Client: The target is a bacterial DsrE family protein, tRNA 2-thiouridine synthesizing protein D: MERAVVIINEAPSSMRAWNGFRLSGALIGADTKAEVFLLNDGAFCALKGQTTPDEISGQNTGAKIKELLGLGARIRLCTQCAQTRGITEGMVVEGVEWVSMVDLAKSIRESNKVVSF

The starting antibody Fv is: VH: DVQLQESGPSLVKPSQTLSLTCSVTGDSSKLSYISWIRKFPGNRLEYMGYVNKDDIAKYNPSLKSRISITRDTSKNQYYLDLNSVTTEDTATYYCANLAEDYWGQGTLVTVSA VL: DIVLTQSPATLSVTPGNSVSLSCRASQSVYSQLHWYQQKSHESPRLLIKYARYRASGIPSRFRGRGRGTRFRLSINSVETEDFGMYFCQQNYSSHPTFGGGTKLEIK

A model of the two together, with the target as the first chain:
Amino acid sequence: MERAVVIINEAPSSMRAWNGFRLSGALIGADTKAEVFLLNDGAFCALKGQTTPDEISGQNTGAKIKELLGLGARIRLCTQCAQTRGITEGMVVEGVEWVSMVDLAKSIRESNKVVSF
Amino acid sequence: DVQLQESGPSLVKPSQTLSLTCSVTGDSSKLSYISWIRKFPGNRLEYMGYVNKDDIAKYNPSLKSRISITRDTSKNQYYLDLNSVTTEDTATYYCANLAEDYWGQGTLVTVSA
Amino acid sequence: DIVLTQSPATLSVTPGNSVSLSCRASQSVYSQLHWYQQKSHESPRLLIKYARYRASGIPSRFRGRGRGTRFRLSINSVETEDFGMYFCQQNYSSHPTFGGGTKLEIK
Repeated sequence: MERAVVIINEAPSSMRAWNGFRLSGALIGADTKAEVFLLNDGAFCALKGQTTPDEISGQNTGAKIKELLGLGARIRLCTQCAQTRGITEGMVVEGVEWVSMVDLAKSIRESNKVVSF
Repeated sequence: DVQLQESGPSLVKPSQTLSLTCSVTGDSSKLSYISWIRKFPGNRLEYMGYVNKDDIAKYNPSLKSRISITRDTSKNQYYLDLNSVTTEDTATYYCANLAEDYWGQGTLVTVSA
Repeated sequence: DIVLTQSPATLSVTPGNSVSLSCRASQSVYSQLHWYQQKSHESPRLLIKYARYRASGIPSRFRGRGRGTRFRLSINSVETEDFGMYFCQQNYSSHPTFGGGTKLEIK
């Protein structure tokens, strides 16, 4: 099975972050294992308890991460990026993996494609 | 709250198509996809596939030639079609969202001549 | 397919005693392993997600642990309501699979 790494750098407010998650869902549907890495401000995407206006409730990154995890994606949060932003384990959607840059390097080496948002 | 309910025939003849409906009531905004799972006699569970709100569907490879999972947003319903059934398809069929742990009550479908 | 092998197939226990159920995966599923309970005439119910997180409303006597290929579900001080079937499920591979189940029954 093919593997793709999707790197998300941008905050929940960014359509680029949102499209990174949407692409990850489409990759799963195309029989490609999606490994999503949250770097930099992308760390905020993993916060649970995010509230979005009802008119755009479908763009809640926390909810999207929960969906992707349920469909078999790996959502991998850079530990240093999260810690420098004051993010602790209790604040993050359950199932998100806390990882390092070494883990990203390994995933890149083992993947067929790498895309960054 | 969200509720899922399976409906359809309880008896299907071999070689026919098994068609089931999952009706969703309550706050459907919590459901981003619906999966179908079946439980065989002897308590073996099999994940059959899903369809999400973007109409992306993915199927268990063992069923891929026979299965279709679709939805109708206007009726808040999801559908399972399983073609060319045999007696080995006798099972209790569930619709579910595994991420949020919502399950229908299940419907027993017997495939018999 | 990733095969999940549960053992034992049947586990008889006196209420009040503790048990441990095993699930072994044919290849690493990392932490993408979940535990379900199914009682007679009921739909499955999620107990533990991602190897160690209790689902909402699940009593603290249920505890999951493991990573990779070996996983365990512990039930401390089994209560009469706990009898039924227990399944592990992985969603790491391209499609989810379930283990064959462990029947927890009264001794």

Consultant: All structures and outcomes here are computed predictions, and none has been confirmed by experiment.

Client: Numbering each chain sequentially, with H: and L: for the antibody's heavy and light chains and no prefix for the target, what do L:Q32E and L:H95V do?

Consultant: The design scores far below the starting sequence, with no reliable placement on the target. L:Gln32 originally lies loosely against Leu69, Gly72 and Ala73, while L:His95 has no lasting contact. An acid may be unwelcome near the backbone carbonyls there, though either mutation could be responsible.

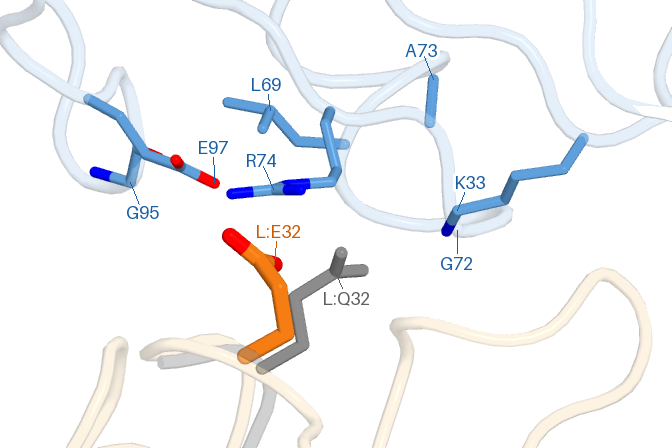
L:Q32E overlaid on the parent's pose, with the old side chain gray, the new one orange, and target residues including Leu69, Ala73 and Arg74 blue. Here and below, any dashes link polar atoms that lie close in one sampled model; the description keeps to bonds found in a majority of the models.

Client: What about H:K58Y with H:E100D?

Consultant: Predicted binding is weaker. H:Lys58 forms a salt bridge with Asp31 and a hydrogen bond to the Ile28 backbone, whereas tyrosine only rests against Gly29. Since H:Asp100 keeps the salt bridge to Lys66, the lost lysine is the likelier cause.

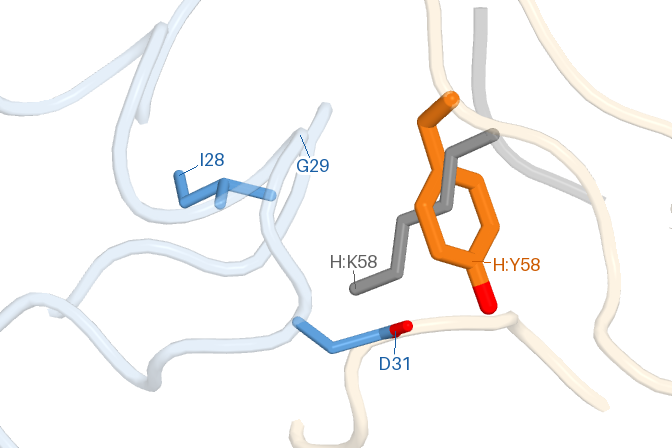
H:K58Y beside Ile28, Gly29 and Asp31.

Client: And H:E100Q alone?

Consultant: The modelled interface deteriorates. Glutamate packs against Lys66 and pairs with its charge, but the similarly sized, neutral glutamine holds no stable contact. That suggests the charge is what matters.

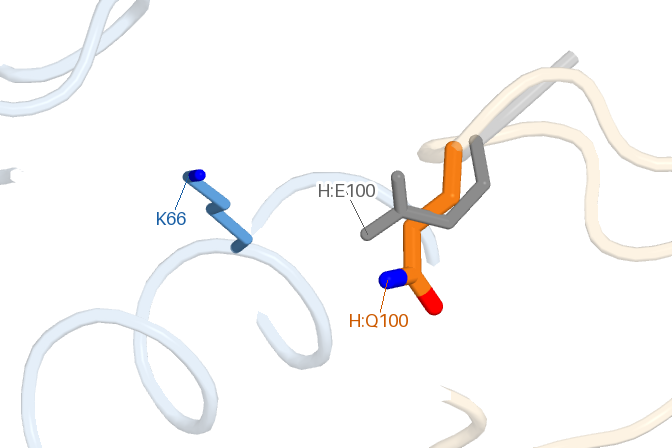
H:E100Q beside Lys66.

Client: How does H:E100D fare with L:N91E?

Consultant: It is computed to be highly unfavorable, and the complex has no dependable arrangement. In the parent sequence, L:Asn91 hydrogen-bonds to the backbone of Leu69 and Gly70. Aspartate at H:100 can reach Lys66, so suspicion falls on L:Glu91, which cannot donate hydrogen bonds to carbonyls.

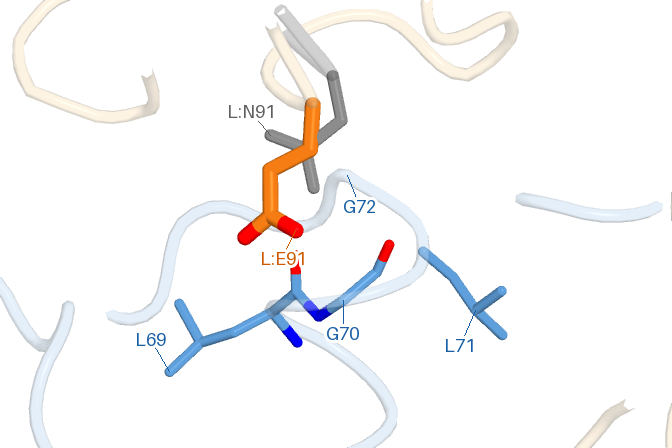
L:N91E overlaid on the parent's pose, near Leu69, Gly70, Leu71 and Gly72.

Client: Suppose we combine H:Y33V and H:E100V?

Consultant: The modelled interaction gets weaker. H:Val33 still touches Glu67 and Leu71, and L:Gln32 gains a hydrogen bond to the Ala73 backbone, but H:Val100 lets go of Lys66. The missing salt bridge may again explain the drop.

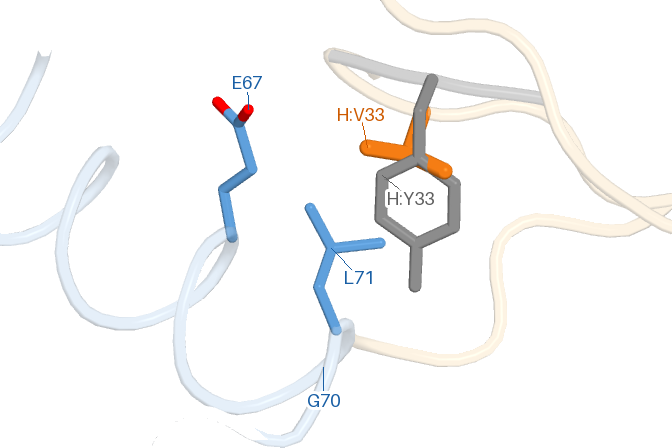
H:Y33V beside Glu67, Gly70 and Leu71.

Client: What happens with H:K58L and L:Q32D?

Consultant: Predicted binding is much weaker, with no trustworthy binding mode. Leucine cannot replace lysine's polar contacts with Ile28 and Asp31, and L:32 again receives an acid. Both plausibly contribute.

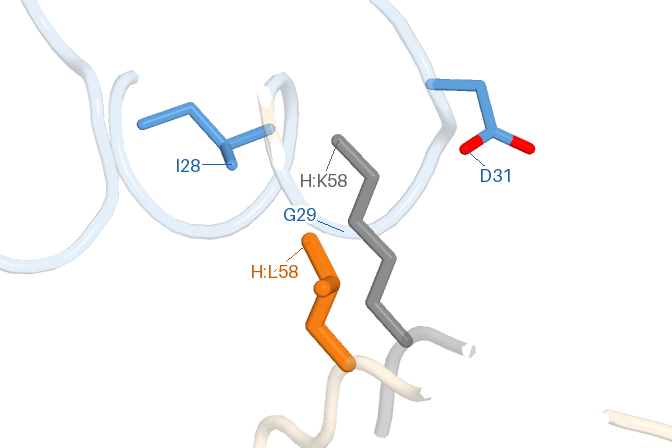
H:K58L beside Ile28, Gly29 and Asp31.

Client: How about H:S29K with L:Y92W?

Consultant: This design scores above the parent sequence and replaces it. Tryptophan keeps tyrosine's packing against Lys33 and Arg74, although the backbone hydrogen bond to Lys33 is absent in this model. H:29, previously out of contact, now grazes the target's Asp54, and L:Gln32 bonds to the Ala73 backbone. A broader ring against long side chains could help, as could a positive charge near an acid.

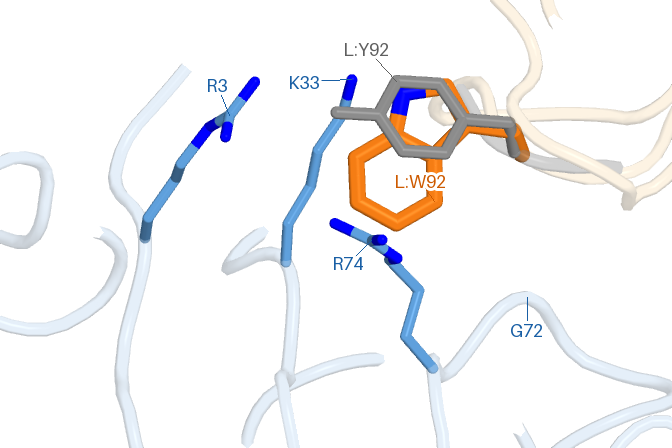
L:Y92W among Arg3, Lys33, Gly72 and Arg74.

Client: What do H:S32G and L:Q32K do on that background?

Consultant: The modelled interface improves, and both mutations carry forward. Glycine gives up serine's hydrogen bond to Glu67, but H:Asn52 supplies one, while L:Lys32 retains the bond to Ala73. H:Asp54 gains a salt bridge with Arg22, and H:Ala99 takes over packing against Lys66 from H:Glu100. L:Tyr30 loses contact with Arg74, and L:Tyr50 with Leu69. The benefit may come from this general resettling, which neither mutation can claim alone.

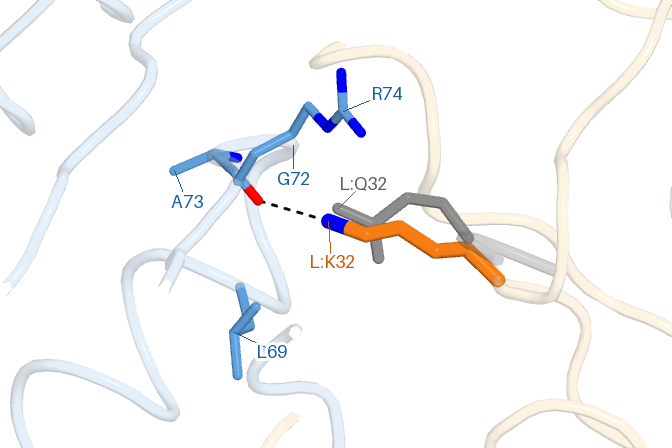
L:Q32K beside Leu69, Gly72, Ala73 and Arg74.

Client: And H:Y50M together with L:Y50K?

Consultant: The modelled interaction gets much weaker. Methionine still meets Leu71, but lysine only skims Glu94 and Gly95, where the light-chain ring lies. H:Lys58 also loses its bond to Ile28. Despite the nearby acid, this patch seems to prefer a flat ring to a flexible cation.

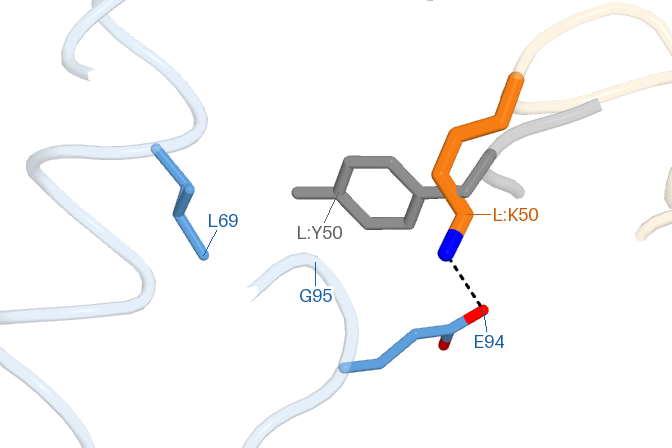
L:Y50K near Leu69, Glu94 and Gly95.

Client: What does L:N91S do by itself?

Consultant: Predicted binding is stronger, so this becomes the parent sequence. Serine stays against Gly70 but drops asparagine's hydrogen bond to the Leu69 backbone. The contacts do not explain the gain; perhaps a small polar side chain fits more easily.

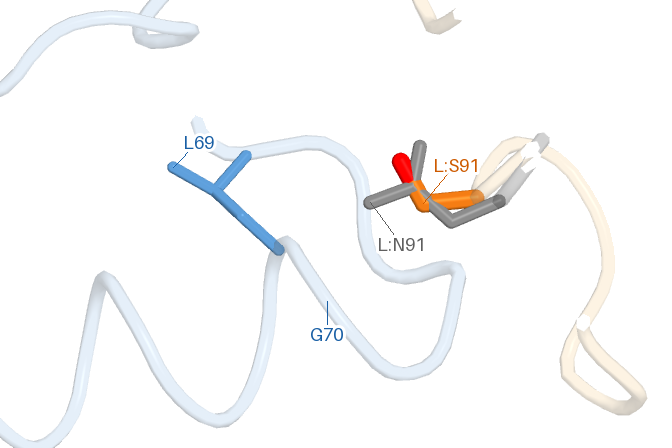
L:N91S beside Leu69 and Gly70.

Client: What is the effect of H:N52Y?

Consultant: It scores below the parent sequence. Asparagine now only brushes Lys64 and Glu67, whereas tyrosine hydrogen-bonds to both and reaches Gly25 and Leu71. However, H:Asp54 loses Arg22, H:Tyr33 loses Glu67, H:Ile56 loses Ala26, and H:Lys53 approaches the like-charged Lys64. The ring apparently costs its neighbors more than it contributes.

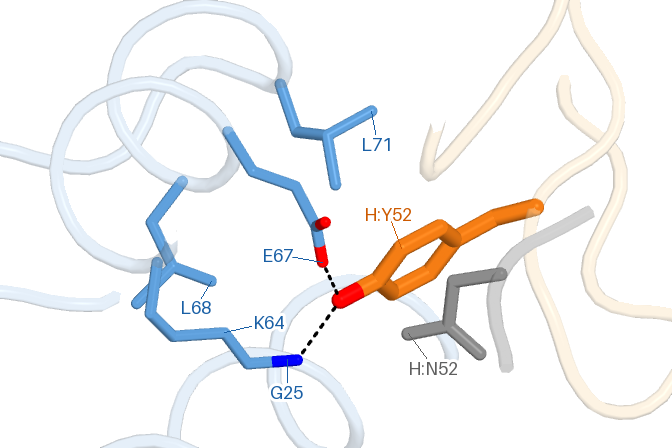
H:N52Y among Gly25, Lys64, Glu67 and Leu71.

Client: What about H:G32V plus H:E100K?

Consultant: The pair is computed to be strongly unfavorable, leaving the antibody's position uncertain. Swapping the salt-bridging glutamate for lysine probably repels Lys66, and valine may crowd Glu67, which glycine scarcely meets.

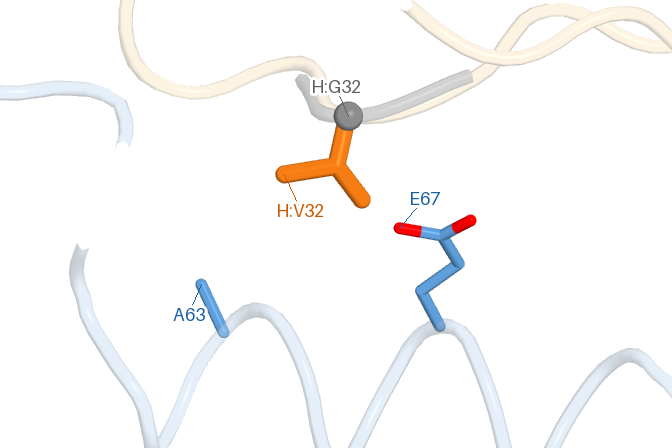
H:G32V near Ala63 and Glu67.

Client: How do H:N52I and H:K58R fare?

Consultant: The modelled interface deteriorates sharply. Yet arginine preserves the bonds to Ile28 and Asp31, isoleucine remains as marginal as asparagine, and new salt bridges join L:Lys32 to Glu97 and L:Arg52 to Glu89. These contacts leave the result unexplained.

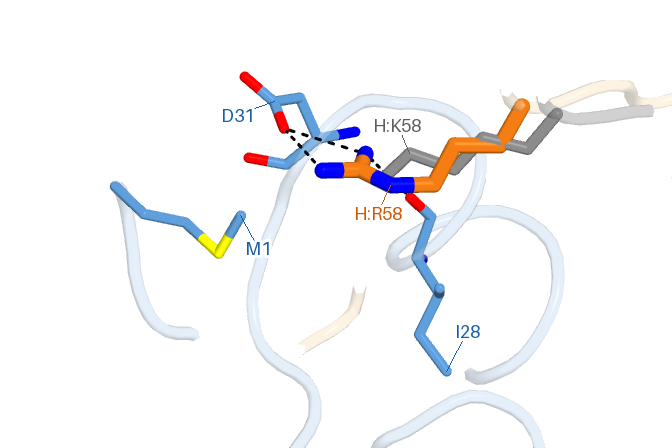
H:K58R beside Met1, Ile28 and Asp31.

Client: And H:D54P with L:K32R?

Consultant: The modelled interaction gets weaker. Arginine bonds to the backbone of Leu69 and Ala73, where the parent's lysine sits loosely. But proline removes the salt bridge to Arg22, and the one that H:Lys29 now makes with the target's Asp54 also disappears. Those losses seem to outweigh the gains.

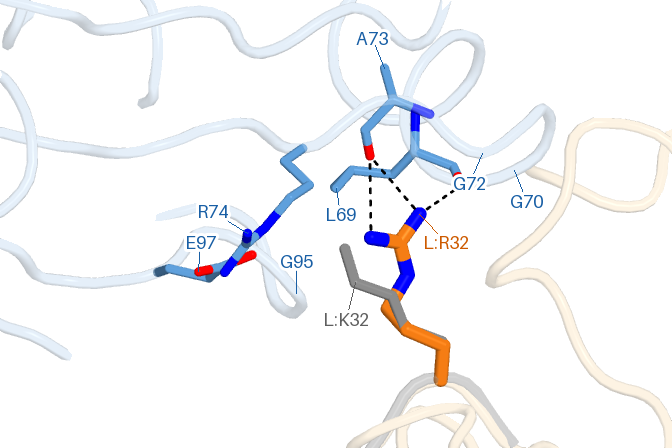
L:K32R among Leu69, Ala73, Arg74 and Glu97.

Client: What comes of H:Y50E and L:S94G?

Consultant: They score far below the parent sequence, and no convincing complex emerges. H:Tyr50 covers Leu71, while L:Ser94 has only glancing contacts. Putting a charge against that hydrophobic leucine is the more probable problem.

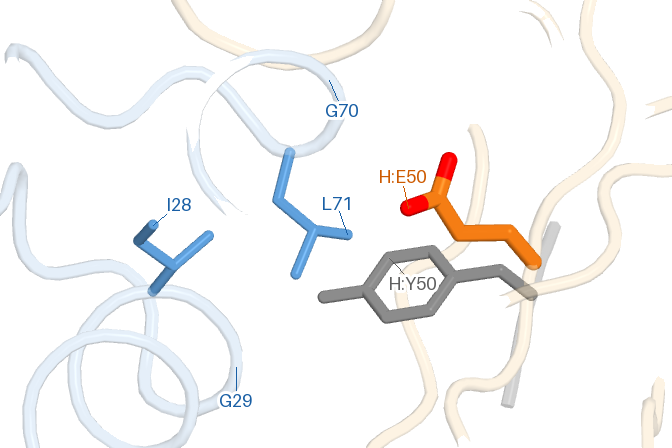
H:Y50E near Ile28, Gly29, Gly70 and Leu71.

Client: Suppose the mutations are H:Y33F and H:K58E?

Consultant: Predicted binding is far weaker. Phenylalanine keeps Glu67 but loses Leu71. H:Glu58 forfeits the Ile28 bond and faces Asp31 with a like charge, so attraction presumably turns into repulsion.

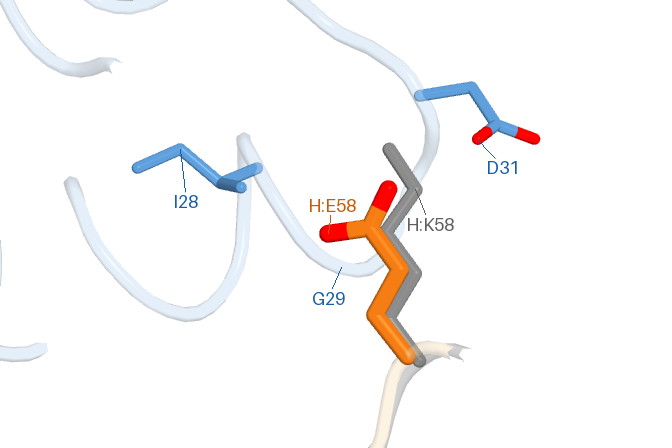
H:K58E beside Ile28, Gly29 and Asp31.

Client: What about H:K29R with L:Y50K?

Consultant: The modelled interface deteriorates greatly. Arginine maintains the salt bridge to the target's Asp54, while L:Lys50 touches Glu94 but no longer Gly95. This again points to the lost tyrosine, although neither design isolates it.

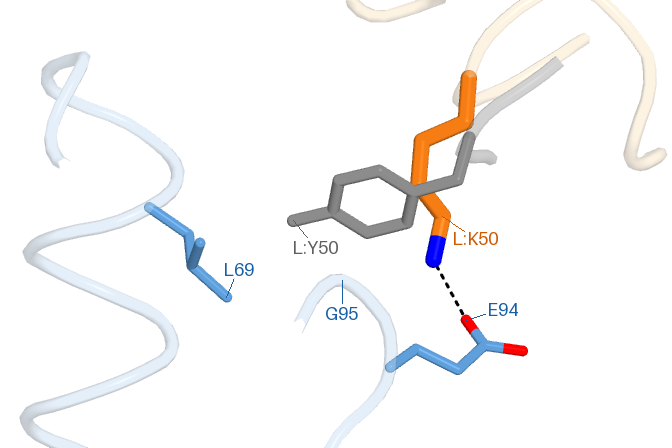
L:Y50K beside Leu69, Glu94 and Gly95.

Client: And H:Y50V with L:S91V?

Consultant: That combination is computed to be very unfavorable. H:Val50 still reaches Leu71, but L:Val91 leaves Gly70. Elsewhere, H:Tyr33 shifts from Leu71 to Gly70, H:Asp54 trades Arg22 for Lys64, and H:Lys58 loses its Ile28 bond. The branched side chains may disturb how the antibody sits.

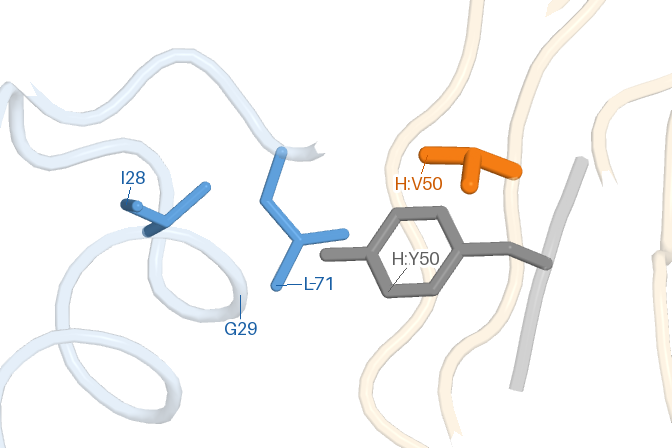
H:Y50V near Ile28, Gly29 and Leu71.

Client: Which design is best overall?

Consultant: The one carrying H:S29K, H:S32G, L:Q32K, L:N91S and L:Y92W, which scores far above the start and has a confidently predicted interface: VH: DVQLQESGPSLVKPSQTLSLTCSVTGDSKKLGYISWIRKFPGNRLEYMGYVNKDDIAKYNPSLKSRISITRDTSKNQYYLDLNSVTTEDTATYYCANLAEDYWGQGTLVTVSA VL: DIVLTQSPATLSVTPGNSVSLSCRASQSVYSKLHWYQQKSHESPRLLIKYARYRASGIPSRFRGRGRGTRFRLSINSVETEDFGMYFCQQSWSSHPTFGGGTKLEIK

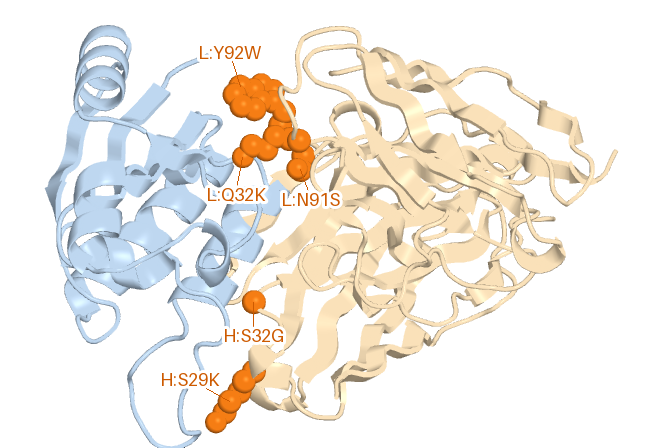
The whole final complex, with the target pale blue, the binder pale orange, and side chains that differ from the start as orange spheres.

Client: So what does this target want from a binder?

Consultant: The predictions favor aromatic packing supported by matched charges. H:Tyr33 and H:Tyr50 cover Leu71 on a target helix, L:Tyr50 lies over the Glu94 and Gly95 loop, and L:Trp92 meets the strand residues Lys33 and Arg74. Acids at H:100 and H:54 pair with Lys66 and Arg22, while lysines at H:58, H:29 and L:49 pair with the target's Asp31, Asp54 and Glu94.

Single mutations give the clearest guidance: the models prefer an acid at H:100, serine over asparagine at L:91, and asparagine over bulky tyrosine at H:52. Glycine at H:32 and lysine at L:32 are favored as a pair. With less certainty about individual causes, the predictions argue against replacing H:Lys58, even with arginine, removing either chain's Tyr50, or placing acids at L:32, L:91 or H:50. They also discourage adding contacts at the expense of existing salt bridges.